# A nanobody against a bacterial DUF1905 protein

Target, a bacterial DUF1905 domain-containing protein: MNPNYSLARFTAILQKSTEKRGWTYVIWPESASFFGTRARVKVRASAEGEVFEGSFMPLGDGNHKLPLKGNFLELIEKEVGDQVSISILERLDTGPTCDIS

Starting nanobody: DVQLVESGGGLVQAGGSLGLSCAASGTIFSIYNMGWYRQAPGKQREMVATSNSRGKTYYADSAKGRFTISRDNAKNTVYLQMNSLKPEDTAVYYCNYIIYSEEGDASKYWGQGTQVTVSS

The predicted pose of the binder on its target:
């Protein structure tokens, strides 16, 4: 394997929404600059060595949040307030296929 | 595409040991969660052991203390060392890699399997 198998790496603190039963997530301040968009971005990523597919959801200010939920948090043994290491492996919404619309 | 090829299966007497290997073709082995599952005749495929890219391991209760998963990222290979084998361990053993959803649901991708037969 080429040693540059990830597109980007960052660490972030796991946070929870102030809404009742809100989701847990991390924020990546460089996300809009890195992806070149403020829209939702689907990715394959690794959190604490666990490969998952998820979506960066726009926040409206140039940042995105990346939800990490439920049983996945148990799998990586993390809770709100913990630092989580994230590697971005592949962007899934930029495939070579023609527009279907 | 990652292609998985299991080897090392065979016939062994109860109480014996056997080492399985799973070679992954491709350039991204080190980032995936790898695992060993098995399927006995008439049963569903079940987890035996898994190893994530940072080396954290998980074992089924039936495997704890007898089986050891390990990986060699330089060789793109994951291993299952099986000791104190019992006839109940007879199965086709499959190597896999796993991709999770953000909710923790696993999608599993498999090799062709290798037969392990433990005679009494």

The site centers on the target's strand from Glu50 to Gly54, flanked by loop residues such as Glu48, Gly49 and Lys69 and by helical Phe72 and Leu75. All three of the nanobody's binding loops, CDR1 to CDR3, reach it. Numbering is sequential along each chain, with no antibody scheme.

Every structure here is a model, and every effect on binding is predicted from those models rather than measured. Each round alters the parent, the best design so far.

## Round 1

Problem: What does S53T do in CDR2?

Solution: The predicted effect is neutral, and the parent stays. Binder Ser53 hydrogen-bonds to the backbone of target Gly49. Threonine keeps that bond and adds packing and a backbone-to-backbone bond there, without evident benefit.

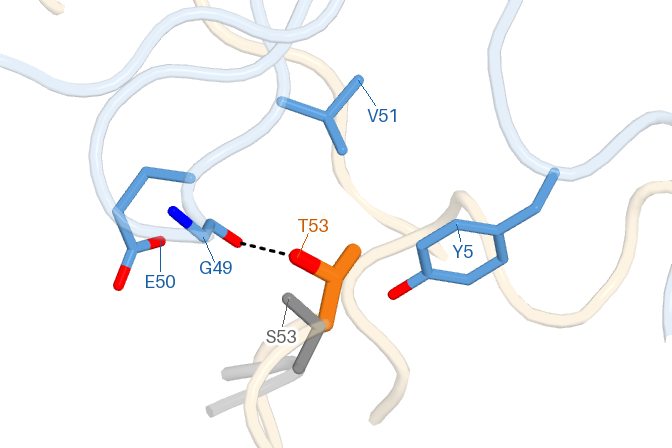
S53T near target Gly49 and Glu50, with the old side chain gray, the new one orange and target residues blue. The close-ups each come from a single predicted structure, whose polar contacts are dashed; the text counts only contacts that most of the models share.

## Round 2

Problem: How do K56Y in CDR2 and E102M in CDR3 fare together?

Solution: Their predicted effect is negligible, so neither is kept. The binder gives up two salt bridges, from Lys56 to target Glu77 and from Glu102 to target Lys69. Methionine instead nestles against the target's Phe52, Leu68 and Phe72, and the pose shifts. Gains may offset losses, but the replacements cannot be judged separately.

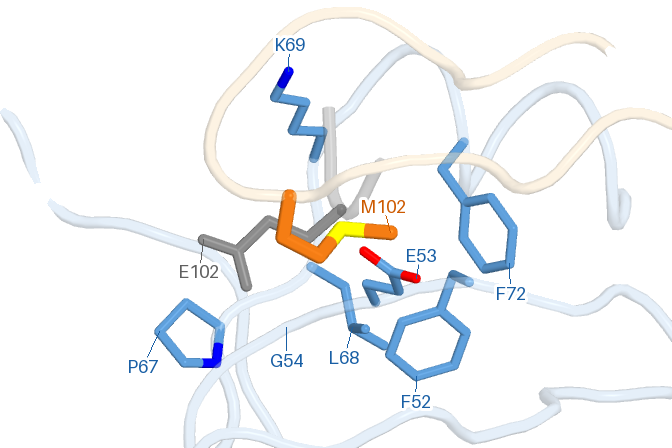
E102M with target Phe52, Leu68, Lys69 and Phe72.

## Round 3

Problem: What happens with S53G in CDR2?

Solution: The predicted effect is strongly positive, and this becomes the parent. Serine's bond to target Gly49 gives way to one between the two backbones. Threonine made such a bond too, so the advantage probably lies in glycine's small size or backbone freedom.

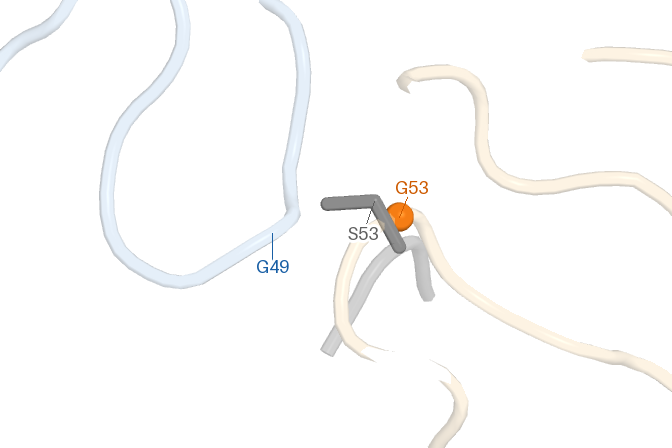
S53G beside target Gly49.

## Round 4

Problem: How does CDR3 respond to Y100L?

Solution: A large negative effect is predicted, and leucine is rejected. Binder Tyr100 rests against the target's Phe52, Phe72 and Leu75, while its backbone bonds to target Val51 and Glu53. The variant has no reliable placement, so its contacts are unknown. Leucine may be too small to replace the ring.

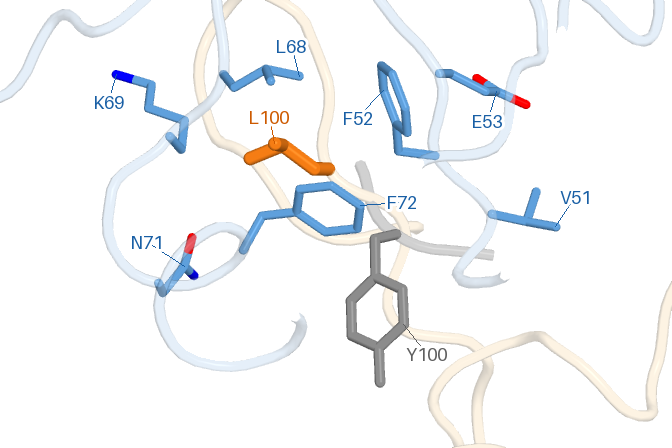
Y100L with target Val51, Phe52, Glu53 and Phe72.

## Round 5

Problem: What follows from I31V in CDR1?

Solution: The predicted effect is positive, and valine is carried forward. Binder Ile31 touches target Leu89 in the parent, whereas valine touches both Leu89 and Val51. Being one carbon smaller, it may settle more comfortably against these two hydrophobic side chains.

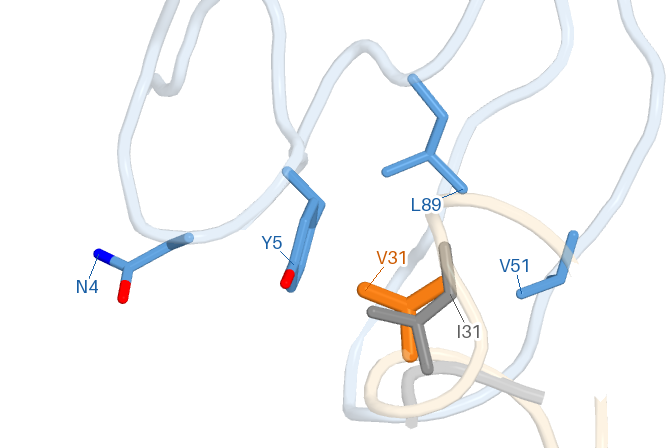
I31V near target Tyr5, Val51 and Leu89.

## Round 6

Problem: What does Y100I do in CDR3?

Solution: Its predicted effect is strongly negative, so tyrosine stays. The parent's ring lies against the target's Glu50, Phe52, Phe72 and Leu75, but the isoleucine variant cannot be placed with confidence. Taken with leucine, this suggests that hydrophobicity alone is insufficient and a broad, flat ring matters.

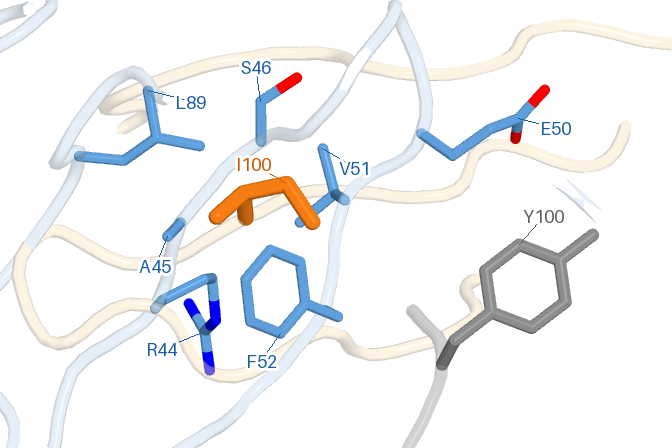
Y100I laid onto the parent's pose, with target Glu50, Val51 and Phe52.

## Round 7

Problem: How does the charge reversal E102K fare in CDR3?

Solution: The predicted effect is negative, and the parent stands. The salt bridges from binder Glu102 and Glu103 to target Lys69 both disappear. The new lysine touches target Trp23 and bonds through its backbone to Glu53 and Lys69, but its positive charge is probably unwelcome near Lys69.

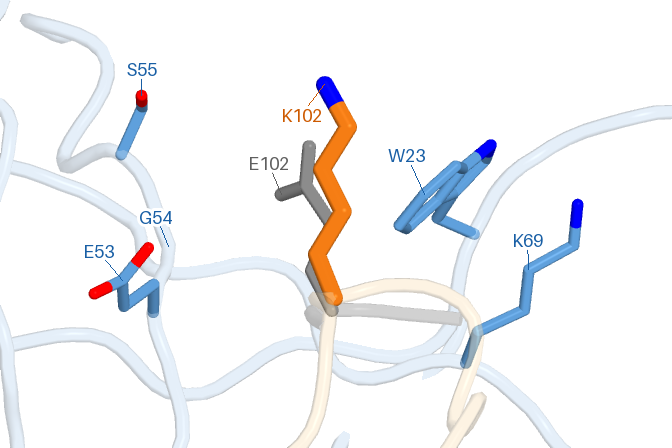
E102K with target Trp23, Glu53 and Lys69.

## Round 8

Problem: What comes of Y32W in CDR1?

Solution: The prediction is a large negative effect, and tryptophan is dropped. Like tyrosine, it leans on target Val51, and it also reaches Leu89. Binder Val31, however, loses its own contact with Val51, suggesting that the larger ring crowds its neighbor.

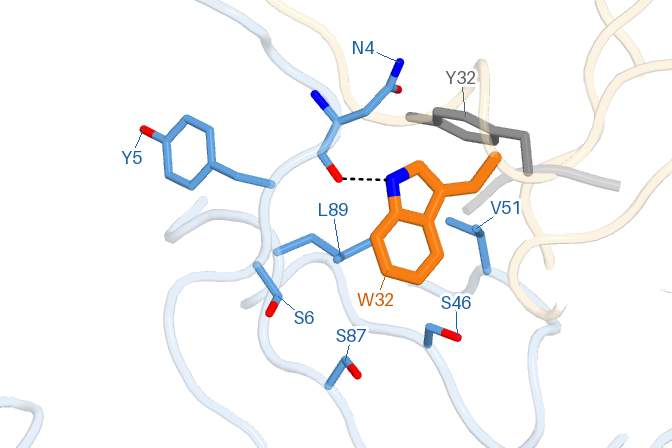
Y32W near target Val51 and Leu89.

## Round 9

Problem: What do I98P and Y100K do together in CDR3?

Solution: Their predicted effect is strongly negative, and both are discarded. Binder Ile98 only grazes target Val51, while Tyr100 has extensive contacts, and the variant yields no trustworthy pose. Proline could distort the backbone, and lysine suits a hydrophobic patch poorly. Either or both could be responsible.

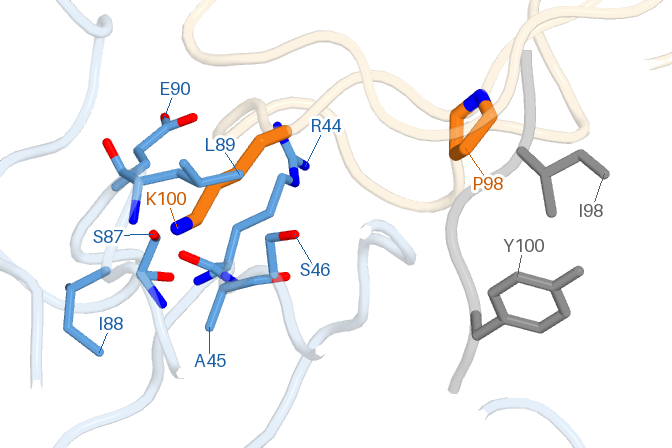
Y100K and I98P laid onto the parent's pose, with target Arg44, Ser46 and Leu89.

## Round 10

Problem: How do N33K in CDR1 and E102A in CDR3 fare as a pair?

Solution: The predicted effect is positive, and both enter the parent. Binder Asn33 hydrogen-bonds to target Glu50, and lysine turns this into a salt bridge. Ala102 keeps the backbone bond to target Glu53 and adds one to Lys69, although binder positions 102 and 103 lose their salt bridges to Lys69.

Neither replacement can take sole credit. Still, those lost bridges appear dispensable here, so in round 7 the added positive charge may have mattered more than their loss.

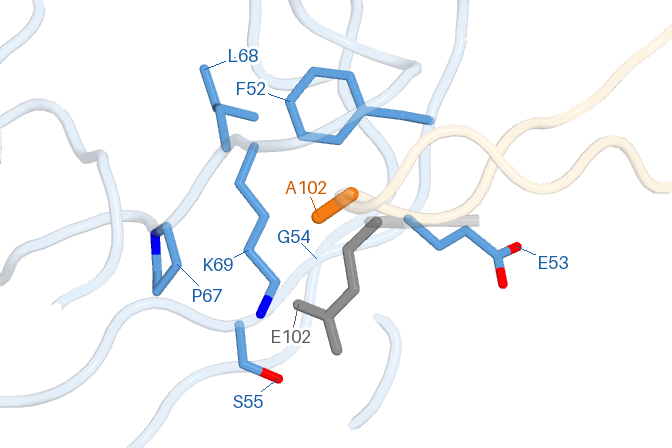
E102A with target Glu53, Gly54 and Lys69.

## Round 11

Problem: What does G53Y do in CDR2?

Solution: The predicted effect is large and negative, so glycine remains. Tyrosine touches target Gly49 but loses the backbone bond to it, and binder Asn52 comes away from target Gly49 and Glu50. With serine and threonine also trailing glycine, this position seems to leave little room for a side chain.

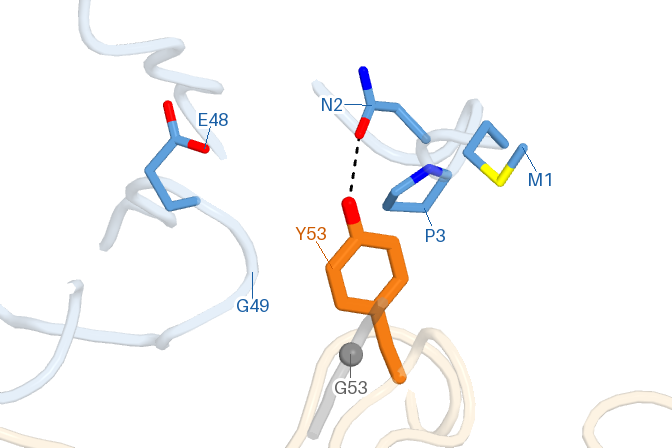
G53Y near target Glu48 and Gly49.

## Round 12

Problem: What happens with R54I in CDR2?

Solution: Essentially no effect is predicted, and arginine is retained. Isoleucine preserves the packing against target Glu48 and Gly49 but cannot form arginine's salt bridge to Glu48. That charge pair apparently contributes little.

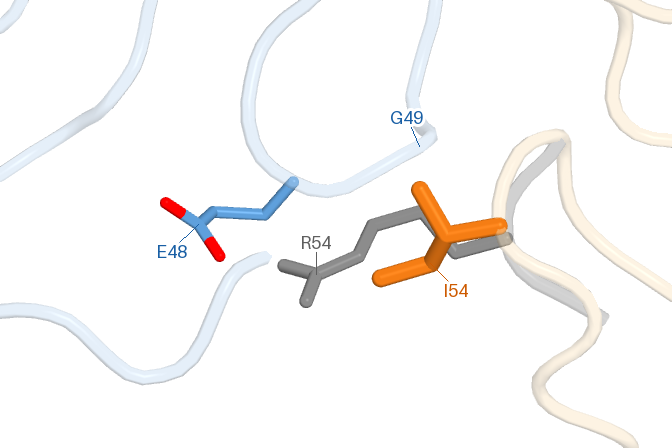
R54I beside target Glu48 and Gly49.

## Round 13

Problem: How does CDR1 respond to S30L?

Solution: The predicted effect is neutral, leaving the parent unchanged. Binder Ser30 only brushes target Tyr5, and leucine finds no lasting partner. Binder Ile28 also loses its contact with Tyr5, which suggests that this edge of the interface carries little weight.

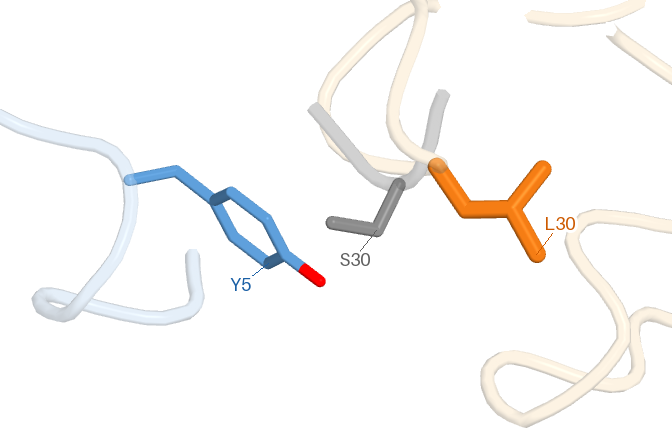
S30L near target Tyr5.

## Round 14

Problem: What follows from Y32I in CDR1?

Solution: A negative effect is predicted, so tyrosine stays. Isoleucine still touches target Val51, but binder Ile28 leaves target Tyr5, and binder Glu103 loses its backbone bond to target Asn71. Since both larger and smaller residues fare worse, tyrosine's shape may help seat the surrounding loops.

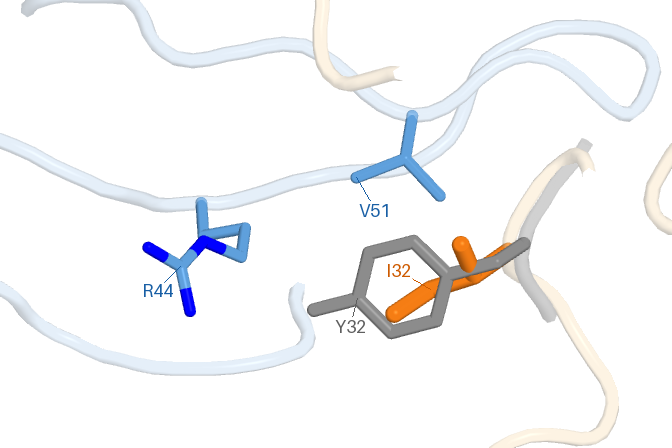
Y32I with target Arg44 and Val51.

## Round 15

Problem: What does N52K do in CDR2?

Solution: The predicted effect is strongly negative, and lysine is rejected. Binder Asn52 hydrogen-bonds to target Glu50 and the backbone of Glu48, and lies against Gly49. Lysine forms a salt bridge to Glu50 but loses the other two partners. Binder Gly53 and Arg54 also let go of target Gly49 and Glu48, so the longer side chain probably dislodges a close-fitting loop.

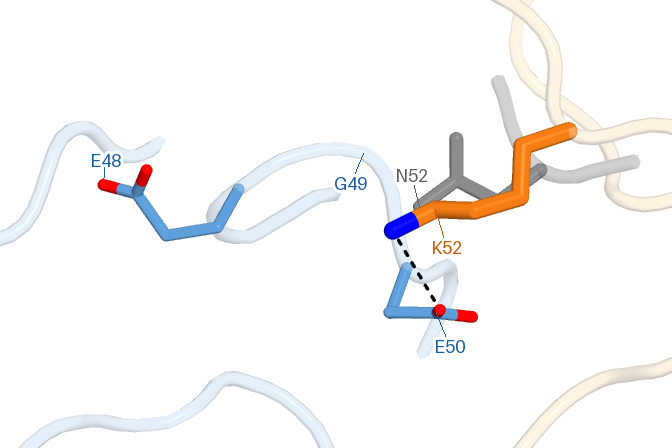
N52K with target Glu48, Gly49 and Glu50.

## Round 16

Problem: What comes of G104T in CDR3?

Solution: Its predicted effect is large and negative, and glycine is kept. Binder Gly104 merely skims the target's Lys69, Asn71 and Phe72, and threonine makes no stable contact. The pose shifts: binder Tyr32 gains bonds to target Arg44 and Glu53, while binder Ile28, Val31 and Asn52 lose packing. Glycine may permit a loop shape that threonine cannot adopt.

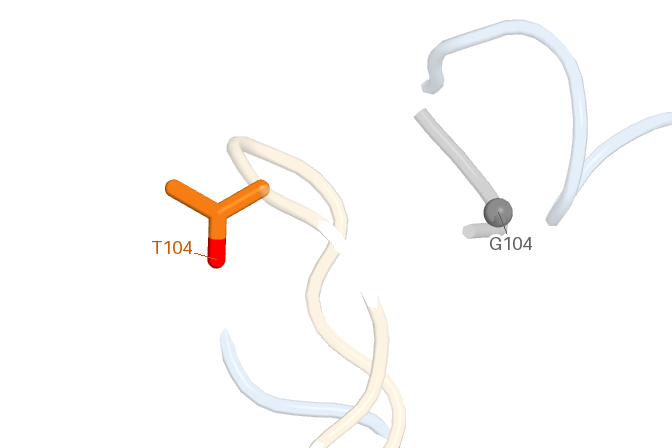
G104T with the old binder laid onto the new pose, and no target residue close enough to draw.

## Round 17

Problem: How does K33R fare in CDR1?

Solution: The predicted effect is neutral, so lysine stays. Arginine forms the same salt bridge to target Glu50, suggesting that either long, positive side chain serves.

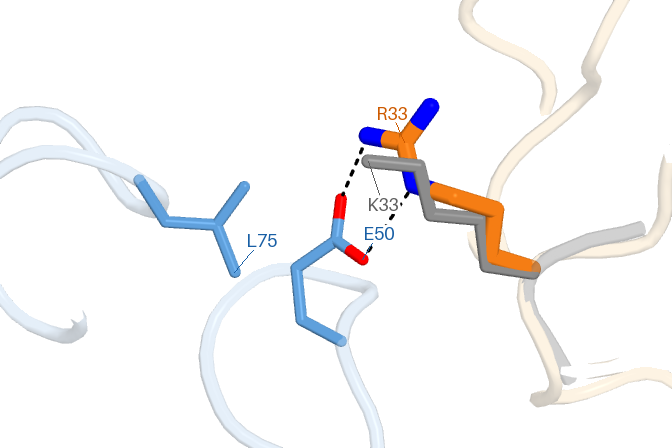
K33R near target Glu50 and Leu75.

## The final design

The best design overall comes from round 10 and carries I31V, N33K, S53G and E102A. Its predicted binding is far better than the start's, and its interface is modelled with confidence.

Final nanobody: DVQLVESGGGLVQAGGSLGLSCAASGTIFSVYKMGWYRQAPGKQREMVATSNGRGKTYYADSAKGRFTISRDNAKNTVYLQMNSLKPEDTAVYYCNYIIYSAEGDASKYWGQGTQVTVSS

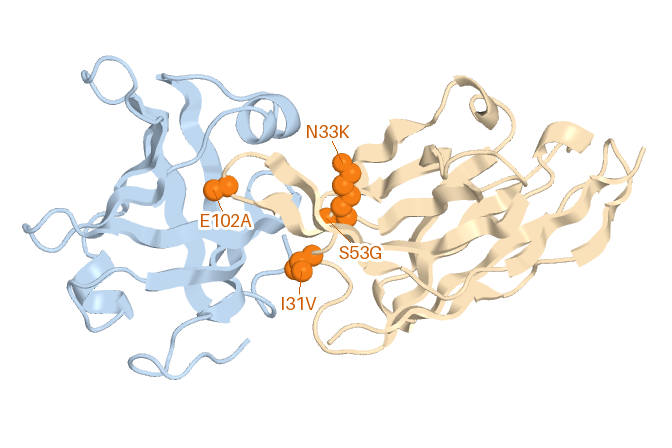
The final complex, with the target pale blue, the binder pale orange and side chains that differ from the start as orange spheres.

## What this target wants

The predictions favor a CDR3 whose backbone pairs with the target's Val51 and Glu53, with binder Ile99 lying along that strand and Tyr100 against target Phe52, Phe72 and Leu75. Keep that tyrosine and the flexible Gly104. Binder position 102 accommodates alanine, tested only alongside Lys33, but lysine at 102 is disfavored.

In CDR1, they favor compact Val31 and aromatic Tyr32 against target Val51, with lysine or arginine at binder position 33 facing target Glu50. In CDR2, they favor short, polar Asn52 and side-chain-free Gly53 against the target's stretch from Glu48 to Glu50. Binder positions 30 and 54 appear more tolerant.

Avoid aliphatic substitutes for binder Tyr100, tryptophan or isoleucine at 32, and added bulk at 52, 53 or 104. In these models, a new salt bridge or extra packing does not make up for displacing neighboring contacts.